# Reshaping a nanobody against an anti-sigma factor antagonist

The target was an anti-sigma factor antagonist, or possibly one domain of it, from the Bacteroidota/Chlorobiota group. The site was a patch of helices and their neighbouring loops.

Target sequence: MQFSEERTGKFYVLNVSGRLDASTSSSFEEKLTSIIDSGEKNILINFKELDYISSMGLRVLLQAAKKVKVSQGSISLCEMKDNILEVFDIAGFTQVFQIYKTYNDAVA

Starting nanobody: QVQLVESGGGLVQAGGSLRLSCAASGRTEGIWAEAWFRQAPGKEREFVAAVLSNGGTKYADSVKGRFTISRDNAKNTVFLQMNSLKPEDTAVYYCAALLLDDDLSLDDIFDYWGQGTQVTVSS

Computed backbone of the complex, before any changes:
């Protein structure tokens, strides 16, 4: 699992690649916590290169969304592959997160 | 650990109804979602319906209006009521559960699966 980071307009963008499973979920949690604790309030996670997400990965994402909401910020998601988006929909996460099909829609 | 056992499959004529059951045992208090999937011969496994721990439900477009998913929390059992059955509904139906506090080496989001129950709809 690899991360890259950039800023686009008001968004702090986290690009995530590979697999979000139990072996990588702690790294993902630490990265998100660091970004939120640094004061970033508008976080966009780009899942274009995410190939897999486990139940543990979903838990980390949900916990991060709750944490940033306390700081009056938000986490948005974009560029999910269809199989990943189906997982989010079935698990009820499309009602929890603002999800954009494309990066350009998310940052517009 | 969660264990899932399906029942209620069988042979039914087109237009008929069946009710599938999925009994869960083990660490059922951690279940976030339970779902039904199905797989017809030579086809990929496909999503049918899900019920979330908060009571929300989801359905595949192909079954909306005909199938209803429900949960009896006292019995740790999820039901799939299938009405107006068509030959295209013929498949092995699998129950699955998602636990958000567990790590498994499975390739998909649903951590636990039953053995499946056959549904055959004759024309």
């Amino acid at each position: 699992m690899q991360f890259s980071e950039e800023r686009t307009g008001k968004f702090y963008v986290l690009n995530v690649s590979g697999r979000l499973d139990a072996s990588t979920s702690s790294s993902f949690e630490e990265k998100l916590t660091s970004i939120i604790d640094s004061g970033e309030k508008n976080i966009l996670i780009n899942f274009k290169e995410l190939d897999y997400i486990s139940s543990m990965g979903l838990r980390v994402l949900l916990q991060a969304a709750k944490k940033v909401k306390v700081s009056q910020g938000s986490i948005s998601l974009c560029e999910m592959k269809d199989n990943i988006l189906e997982v989010f929909d079935i698990a009820g996460f499309t009602q929890v997160f603002q999800i954009y099909k494309t990066y350009n829609d998310a940052v517009a | 650990q969660v264990q899932l056992v399906e029942s209620g499959g069988g042979l039914v004529q087109a237009g008929g109804s069946l009710r599938l059951s999925c009994a869960a045992s083990g660490r059922t208090e951690g279940i976030w979602a339970e779902a039904w999937f199905r797989q017809a011969p030579g086809k990929e496994r496909e999503f049918v319906a899900a019920v979330l721990s908060n009571g929300g439900t989801k359905y595949a477009d192909s079954v909306k209006g005909r199938f209803t998913i429900s949960r009896d929390n006292a019995k740790n059992t999820v039901f799939l009521q299938m009405n107006s059955l068509k030959p295209e509904d013929t498949a092995v139906y699998y129950c699955a559960a998602l636990l958000l506090d567990d790590d498994l080496s499975l390739d998909d989001i649903f951590d636990y699966w039953g053995q499946g129950t056959q549904v055959t709809v004759s024309s």

Numbering is sequential along each chain. The site included the target's Tyr52 to Leu62 and Val87 to Val96 regions, where the starting nanobody could not be placed reliably. All structures and binding effects here are a computer model's educated guesses, not measurements.

## Round 1: S53W and L99S

Introducing S53W and L99S gave far tighter predicted binding, and this became the working design. The binder's Trp53, in CDR2, rested against the target's Val96, while Ser99 in CDR3 found no lasting partner. Covering a hydrophobic valine plausibly helped, but neither change was tested alone.

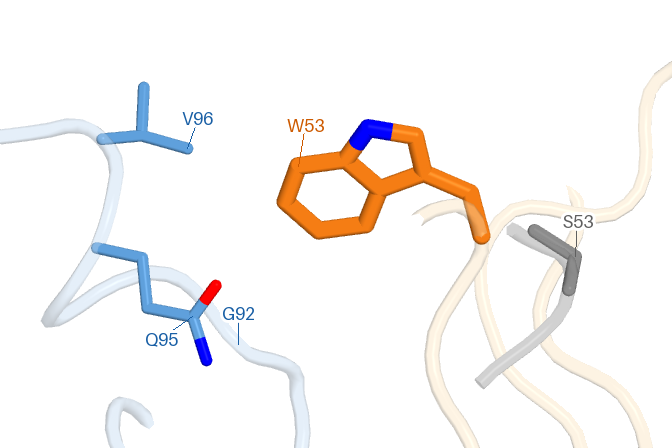
S53W near the target's Gly92, Gln95 and Val96, with the old side chain gray, the new one orange and target residues blue. Dashes in these pictures mark polar contacts in a single prediction; the text counts only contacts that most of the models share.

## Round 2: W32F

According to the prediction, the W32F variant bound far worse than the working design. Trp32 in CDR1 had nestled against the target's Leu62, Phe93 and Val96 and hydrogen-bonded to its Ala91 backbone. With phenylalanine, which is smaller and cannot donate that bond, no reliable placement remained.

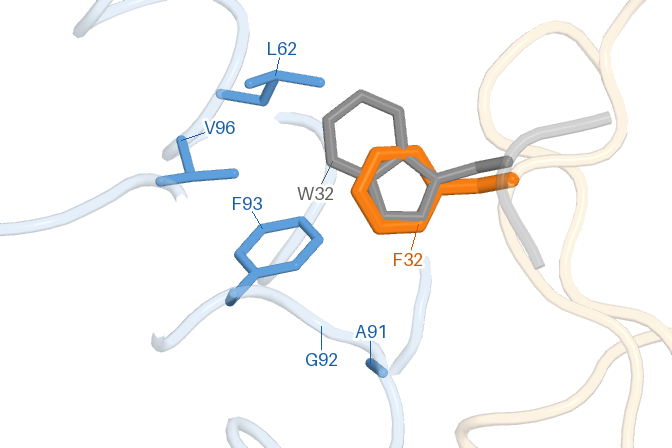
W32F with the target's Leu62, Ala91, Phe93 and Val96.

## Round 3: D103S and L106Y

The sequence containing D103S and L106Y bound more loosely in the model and was dropped. Both CDR3 positions only grazed the target, before and after. Elsewhere, the binder's Asp108 traded backbone hydrogen bonds with the target's Ser55 for one to its Tyr52, suggesting a less favorable loop arrangement.

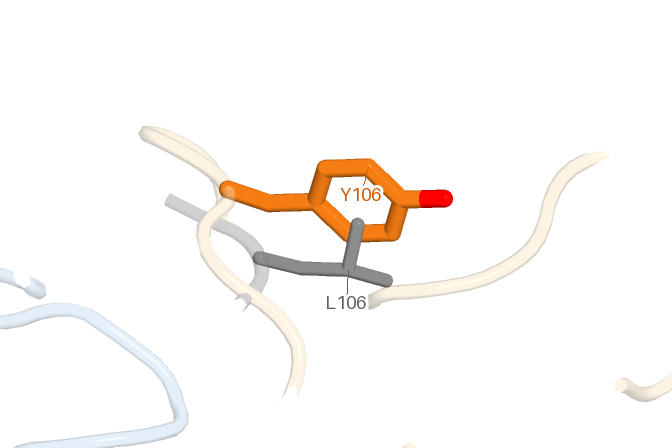
L106Y, with no target residue close enough to be drawn.

## Round 4: L104G and I109V

L104G with I109V was likely a setback. In CDR3, Val109 kept isoleucine's contact with the target's Val87, and position 104 stayed marginal. However, the binder's Leu100 left the target's Arg59 and Leu62, and Asp108 lost its bond to the target's Ser55 main chain. Glycine may have loosened the loop.

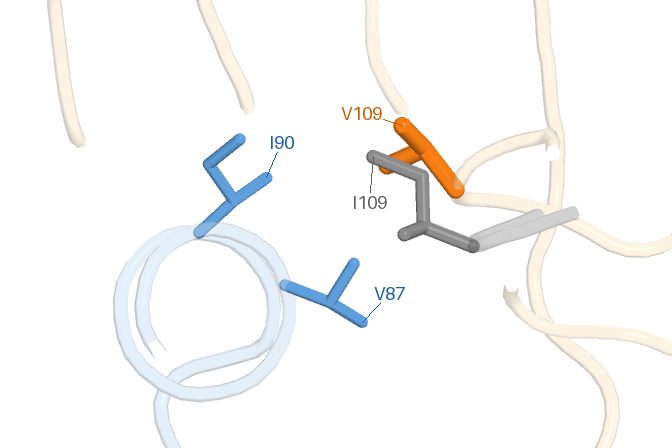
I109V near the target's Val87 and Ile90, with the old binder laid onto the new pose.

## Round 5: L52W and I109V

L52W with I109V improved predicted affinity, and both were kept. Leu52 in CDR2 had leaned only on the target's Gly92. Tryptophan also covered Ala91 and Gln95 and hydrogen-bonded to the Ile90 backbone. Since Val109 simply stayed against the target's Val87, the broader ring was the likelier contributor, though unproven.

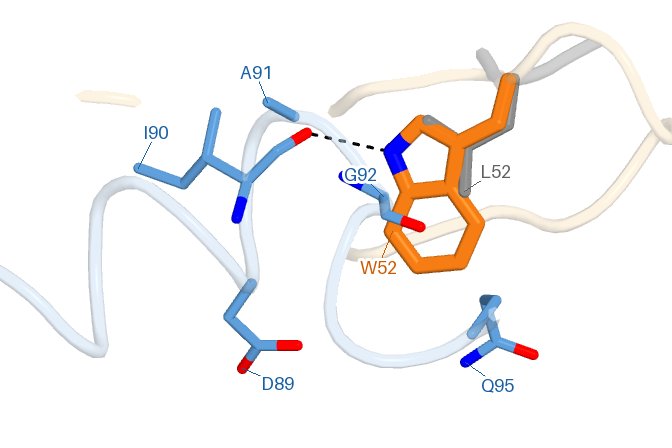
L52W beside the target's Asp89 to Gly92 and Gln95.

## Round 6: W52F and S105I

Introducing W52F and S105I left predicted binding about steady, so neither was adopted. The binder's Phe52 lay against the target's Ile90, Ala91 and Gly92 without the hydrogen bond. In CDR3, Ile105 settled onto the target's Met56, which serine had only brushed. Either both changes mattered little or they offset each other.

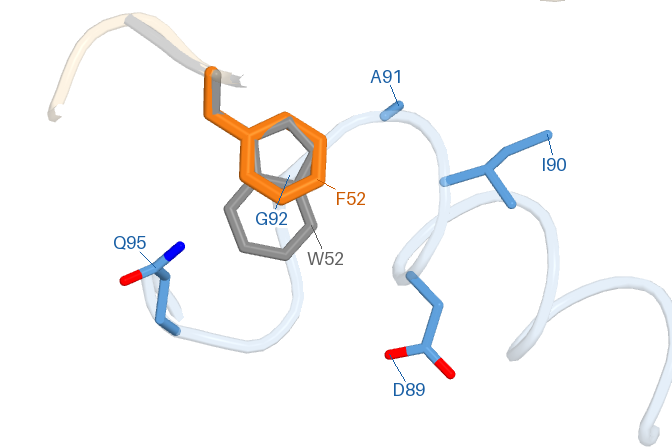
W52F beside the target's Asp89 to Gly92 and Gln95.

## Round 7: W32Y and D107L

According to the prediction, the variant with W32Y and D107L bound far worse, and the pose shifted. The binder's Tyr32 kept the target's Leu62 and Phe93 but lost Val96 and the Ala91 bond. In CDR3, Leu107 gave up aspartate's salt bridge to the target's Arg19 and a backbone bond to its Tyr52. Alongside round 2, this suggested that a single ring could not replace Trp32.

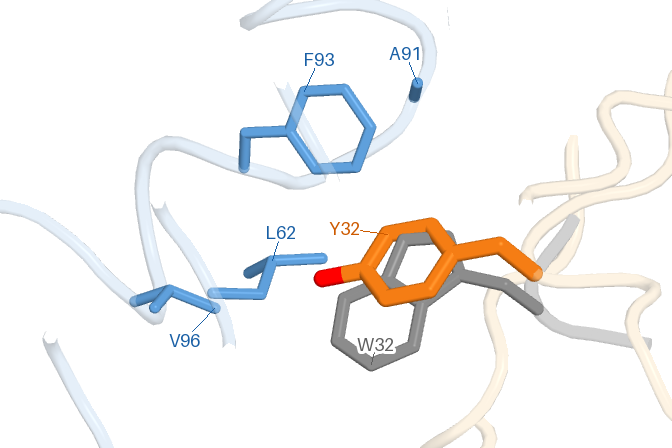
W32Y with the target's Leu62, Ala91, Phe93 and Val96.

## Round 8: L98V

The sequence containing L98V bound far more loosely in the model. Leu98 in CDR3 had pressed against the target's Ser55, which the shorter valine hardly reached. The binder's Asp108 also lost its main-chain bond with that serine, so leucine probably helped seat the loop.

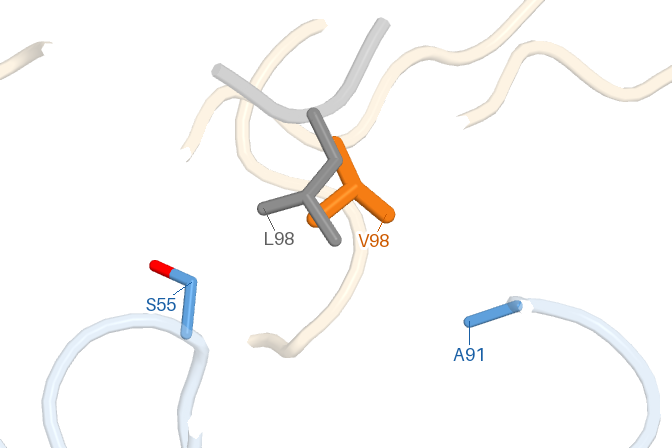
L98V near the target's Ser55 and Ala91.

## Round 9: L100T and L104I

L100T with L104I was likely a major setback, leaving no dependable pose. The binder's Leu100 had lain against the target's Arg59 and Phe93, its backbone bonded to Arg59, whereas Leu104 only skimmed Met56 and Arg59. Threonine offers less hydrophobic surface, though either change could have been responsible.

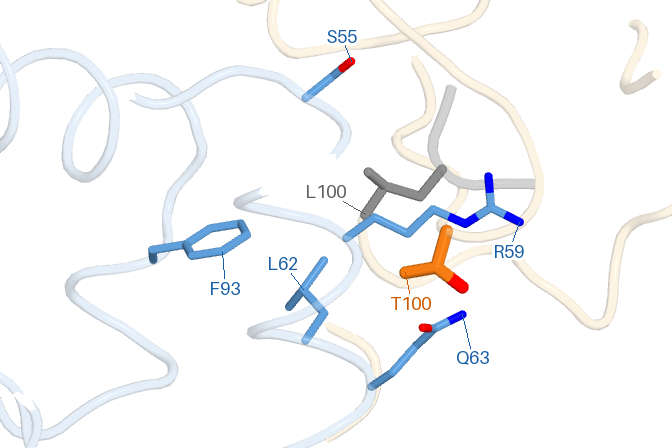
L100T among the target's Ser55, Arg59, Leu62, Gln63 and Phe93.

## Round 10: L98K and L104I

L98K with L104I sharply weakened predicted affinity, and the binder could not be placed. Lysine put a charge where Leu98 had fitted against the target's Ser55, plausibly a poor match. The peripheral L104I also featured in round 9, however, and could not be cleared.

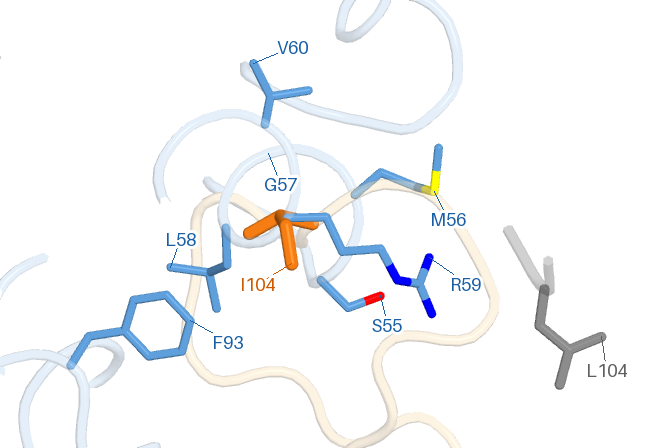
L104I near the target's Ser55 to Val60 and Phe93, with the variant laid onto the earlier pose.

## Round 11: S105N

Introducing S105N left predicted binding about the same, and serine stayed. The binder's Asn105 rested on the target's Ala22, which serine had only grazed. Its Asp103 gained a salt bridge to the target's Arg59 while Leu100 lost contact with Phe93, perhaps an even trade.

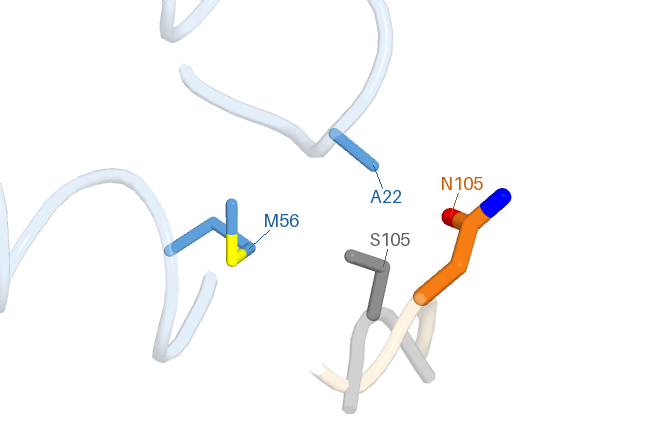
S105N near the target's Ala22 and Met56.

## Round 12: S105R and F110L

According to the prediction, the variant with S105R and F110L bound far worse, with no credible pose. Phe110 in CDR3 had sat against the target's Ile90, and leucine may have covered it poorly. Position 105 had tolerated isoleucine and asparagine, but a long, charged arginine could also have interfered.

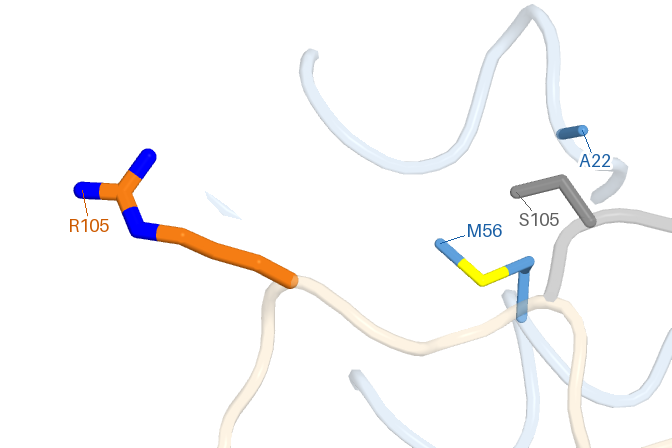
S105R near the target's Ala22 and Met56, with the variant laid onto the earlier pose.

## Round 13: L100G and D111N

The sequence containing L100G and D111N bound far more loosely in the model and had no settled position. Glycine removed the side chain that met the target's Arg59 and Phe93. Asparagine removed the charge from CDR3's Asp111, which had hydrogen-bonded to the target's Ser55. Either loss might have sufficed.

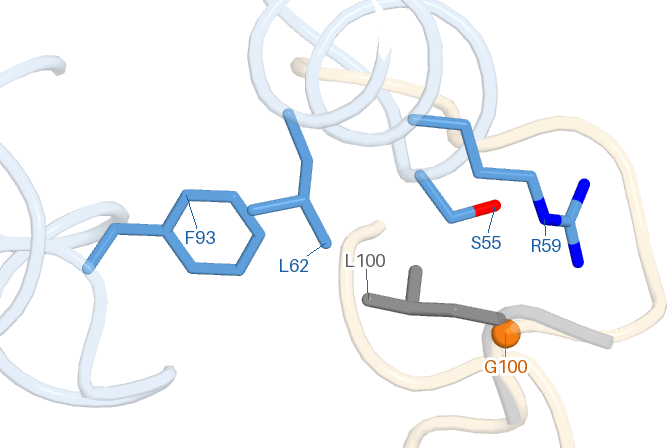
L100G near the target's Ser55, Arg59, Leu62 and Phe93, with the variant laid onto the earlier pose.

## Round 14: D102P

D102P was likely an improvement and entered the working design. Asp102 in CDR3 had reached the target's Arg59 through a backbone hydrogen bond, whereas proline lay directly against it. The binder's Leu100 lost its own Arg59 bond and moved from the target's Phe93 to Leu62. Proline may have stiffened the loop in a useful shape.

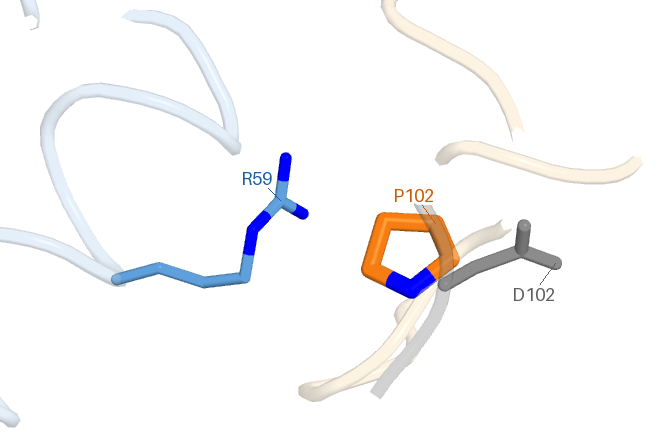
D102P beside the target's Arg59.

## Round 15: D107S and F110P

D107S with F110P greatly weakened predicted affinity, and no reliable complex emerged. The binder's Asp107 had paired with the target's Arg19 and contacted Tyr52, despite lying near the like-charged Asp21. Serine removed its charge, while proline replaced the ring that met the target's Ile90 and may have distorted CDR3.

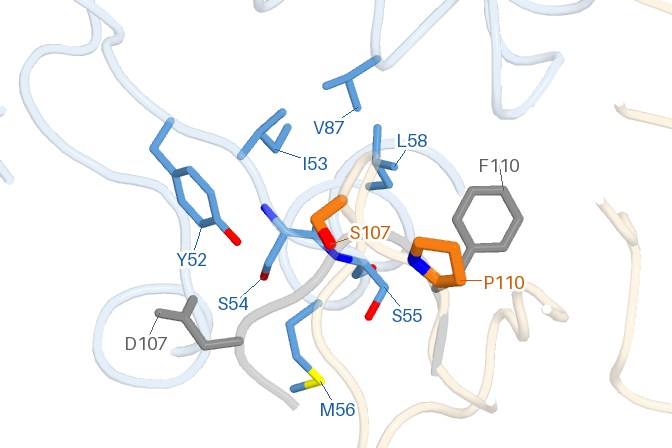
D107S and F110P near the target's Tyr52 to Met56, Leu58 and Val87, with the variant laid onto the earlier pose.

## Round 16: W53E and L100Y

Introducing W53E and L100Y gave looser predicted binding. The binder's Glu53 made no lasting contact where tryptophan had covered the target's Val96, as might be expected of a charge facing hydrophobic surface. Tyr100 kept the target's Leu62 but lost Arg59, so both changes gave something up.

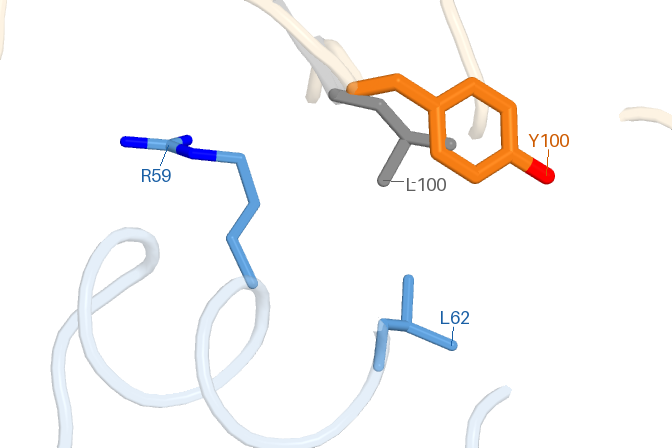
L100Y beside the target's Arg59 and Leu62.

## Round 17: L100W and V109K

According to the prediction, the variant with L100W and V109K bound far worse and could not be positioned. Tryptophan may have crowded the space leucine filled by the target's Arg59 and Leu62. Lysine, meanwhile, brought a charge where valine had met the target's hydrophobic Val87.

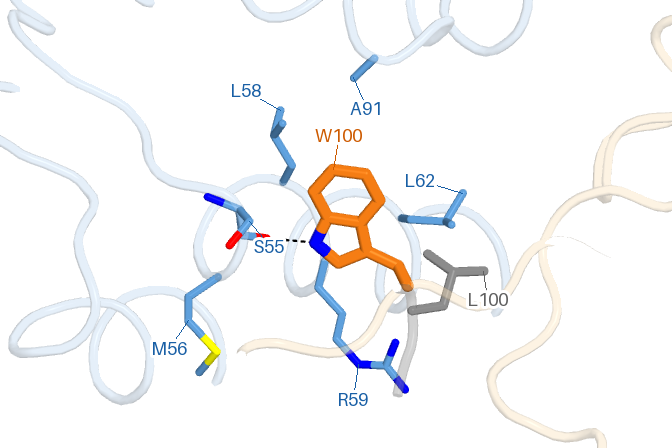
L100W among the target's Ser55, Met56, Leu58, Arg59, Leu62 and Ala91.

## Round 18: A33S and L106R

The sequence containing A33S and L106R bound more tightly in the model, and both were kept. In CDR1, Ser33 sat closely against the target's Ala91, which alanine had only brushed. The backbone of the binder's Arg106 hydrogen-bonded to the target's Ser54, Ser55 and Met56, the first two of which leucine had merely grazed. Although Asp107 lost its salt bridge to the target's Arg19, better loop seating may have compensated. Neither change was tested separately.

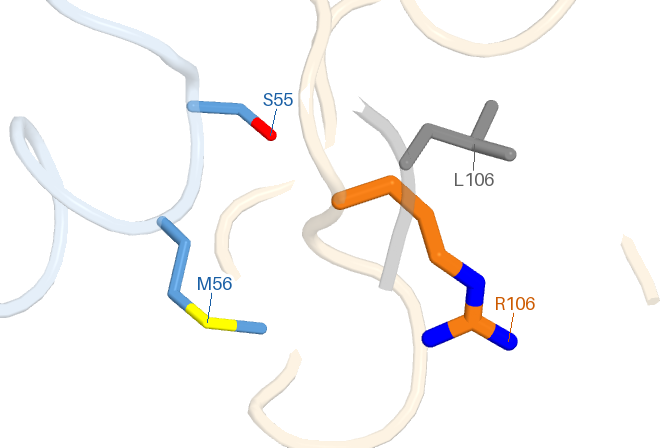
L106R beside the target's Ser55 and Met56.

## The final design

The best design carried A33S, L52W, S53W, L99S, D102P, L106R and I109V. It had a confidently modelled interface and was predicted to bind far better than the starting nanobody.

Final sequence: QVQLVESGGGLVQAGGSLRLSCAASGRTEGIWSEAWFRQAPGKEREFVAAVWWNGGTKYADSVKGRFTISRDNAKNTVFLQMNSLKPEDTAVYYCAALSLDPDLSRDDVFDYWGQGTQVTVSS

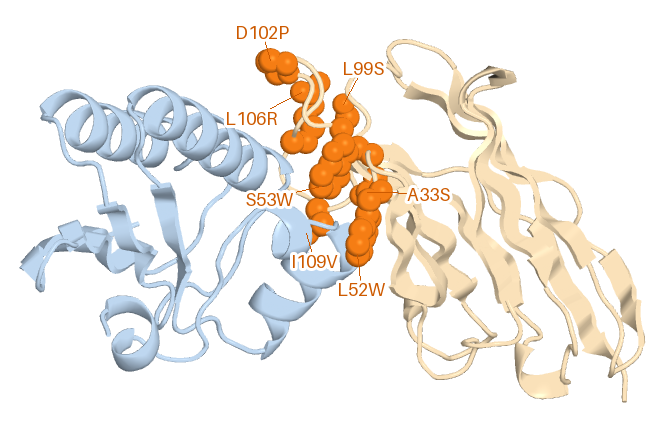
The final complex, with the target pale blue, the binder pale orange and side chains that differ from the start as orange spheres.

## What this target wants from a binder

The predictions favored large aromatics over the target's hydrophobic patch. The clearest case was the binder's Trp32, which spanned the target's Leu62, Phe93 and Val96 while bonding to the Ala91 backbone. Tryptophan at binder position 53 and an aromatic at 52 extended that cover from the target's Ile90 to Val96.

In CDR3, they favored Leu98 against the target's Ser55 and Pro102 against its Arg59, each supported by a single change. Leu100, Phe110 and a branched hydrophobic residue at 109 also seemed suitable, although these positions were only changed in pairs. Backbone bonds from the binder's Arg106 and Asp108, with a bond from Asp111, held the target's Ser54 to Met56 stretch. Position 105 tolerated serine or asparagine, and apparently isoleucine.

The predictions argued against shrinking the binder's Trp32 or Leu98. More tentatively, they disfavored charges at 53, 98 or 109, glycine at 100 or 104, and replacing Leu100, Asp107 or Phe110.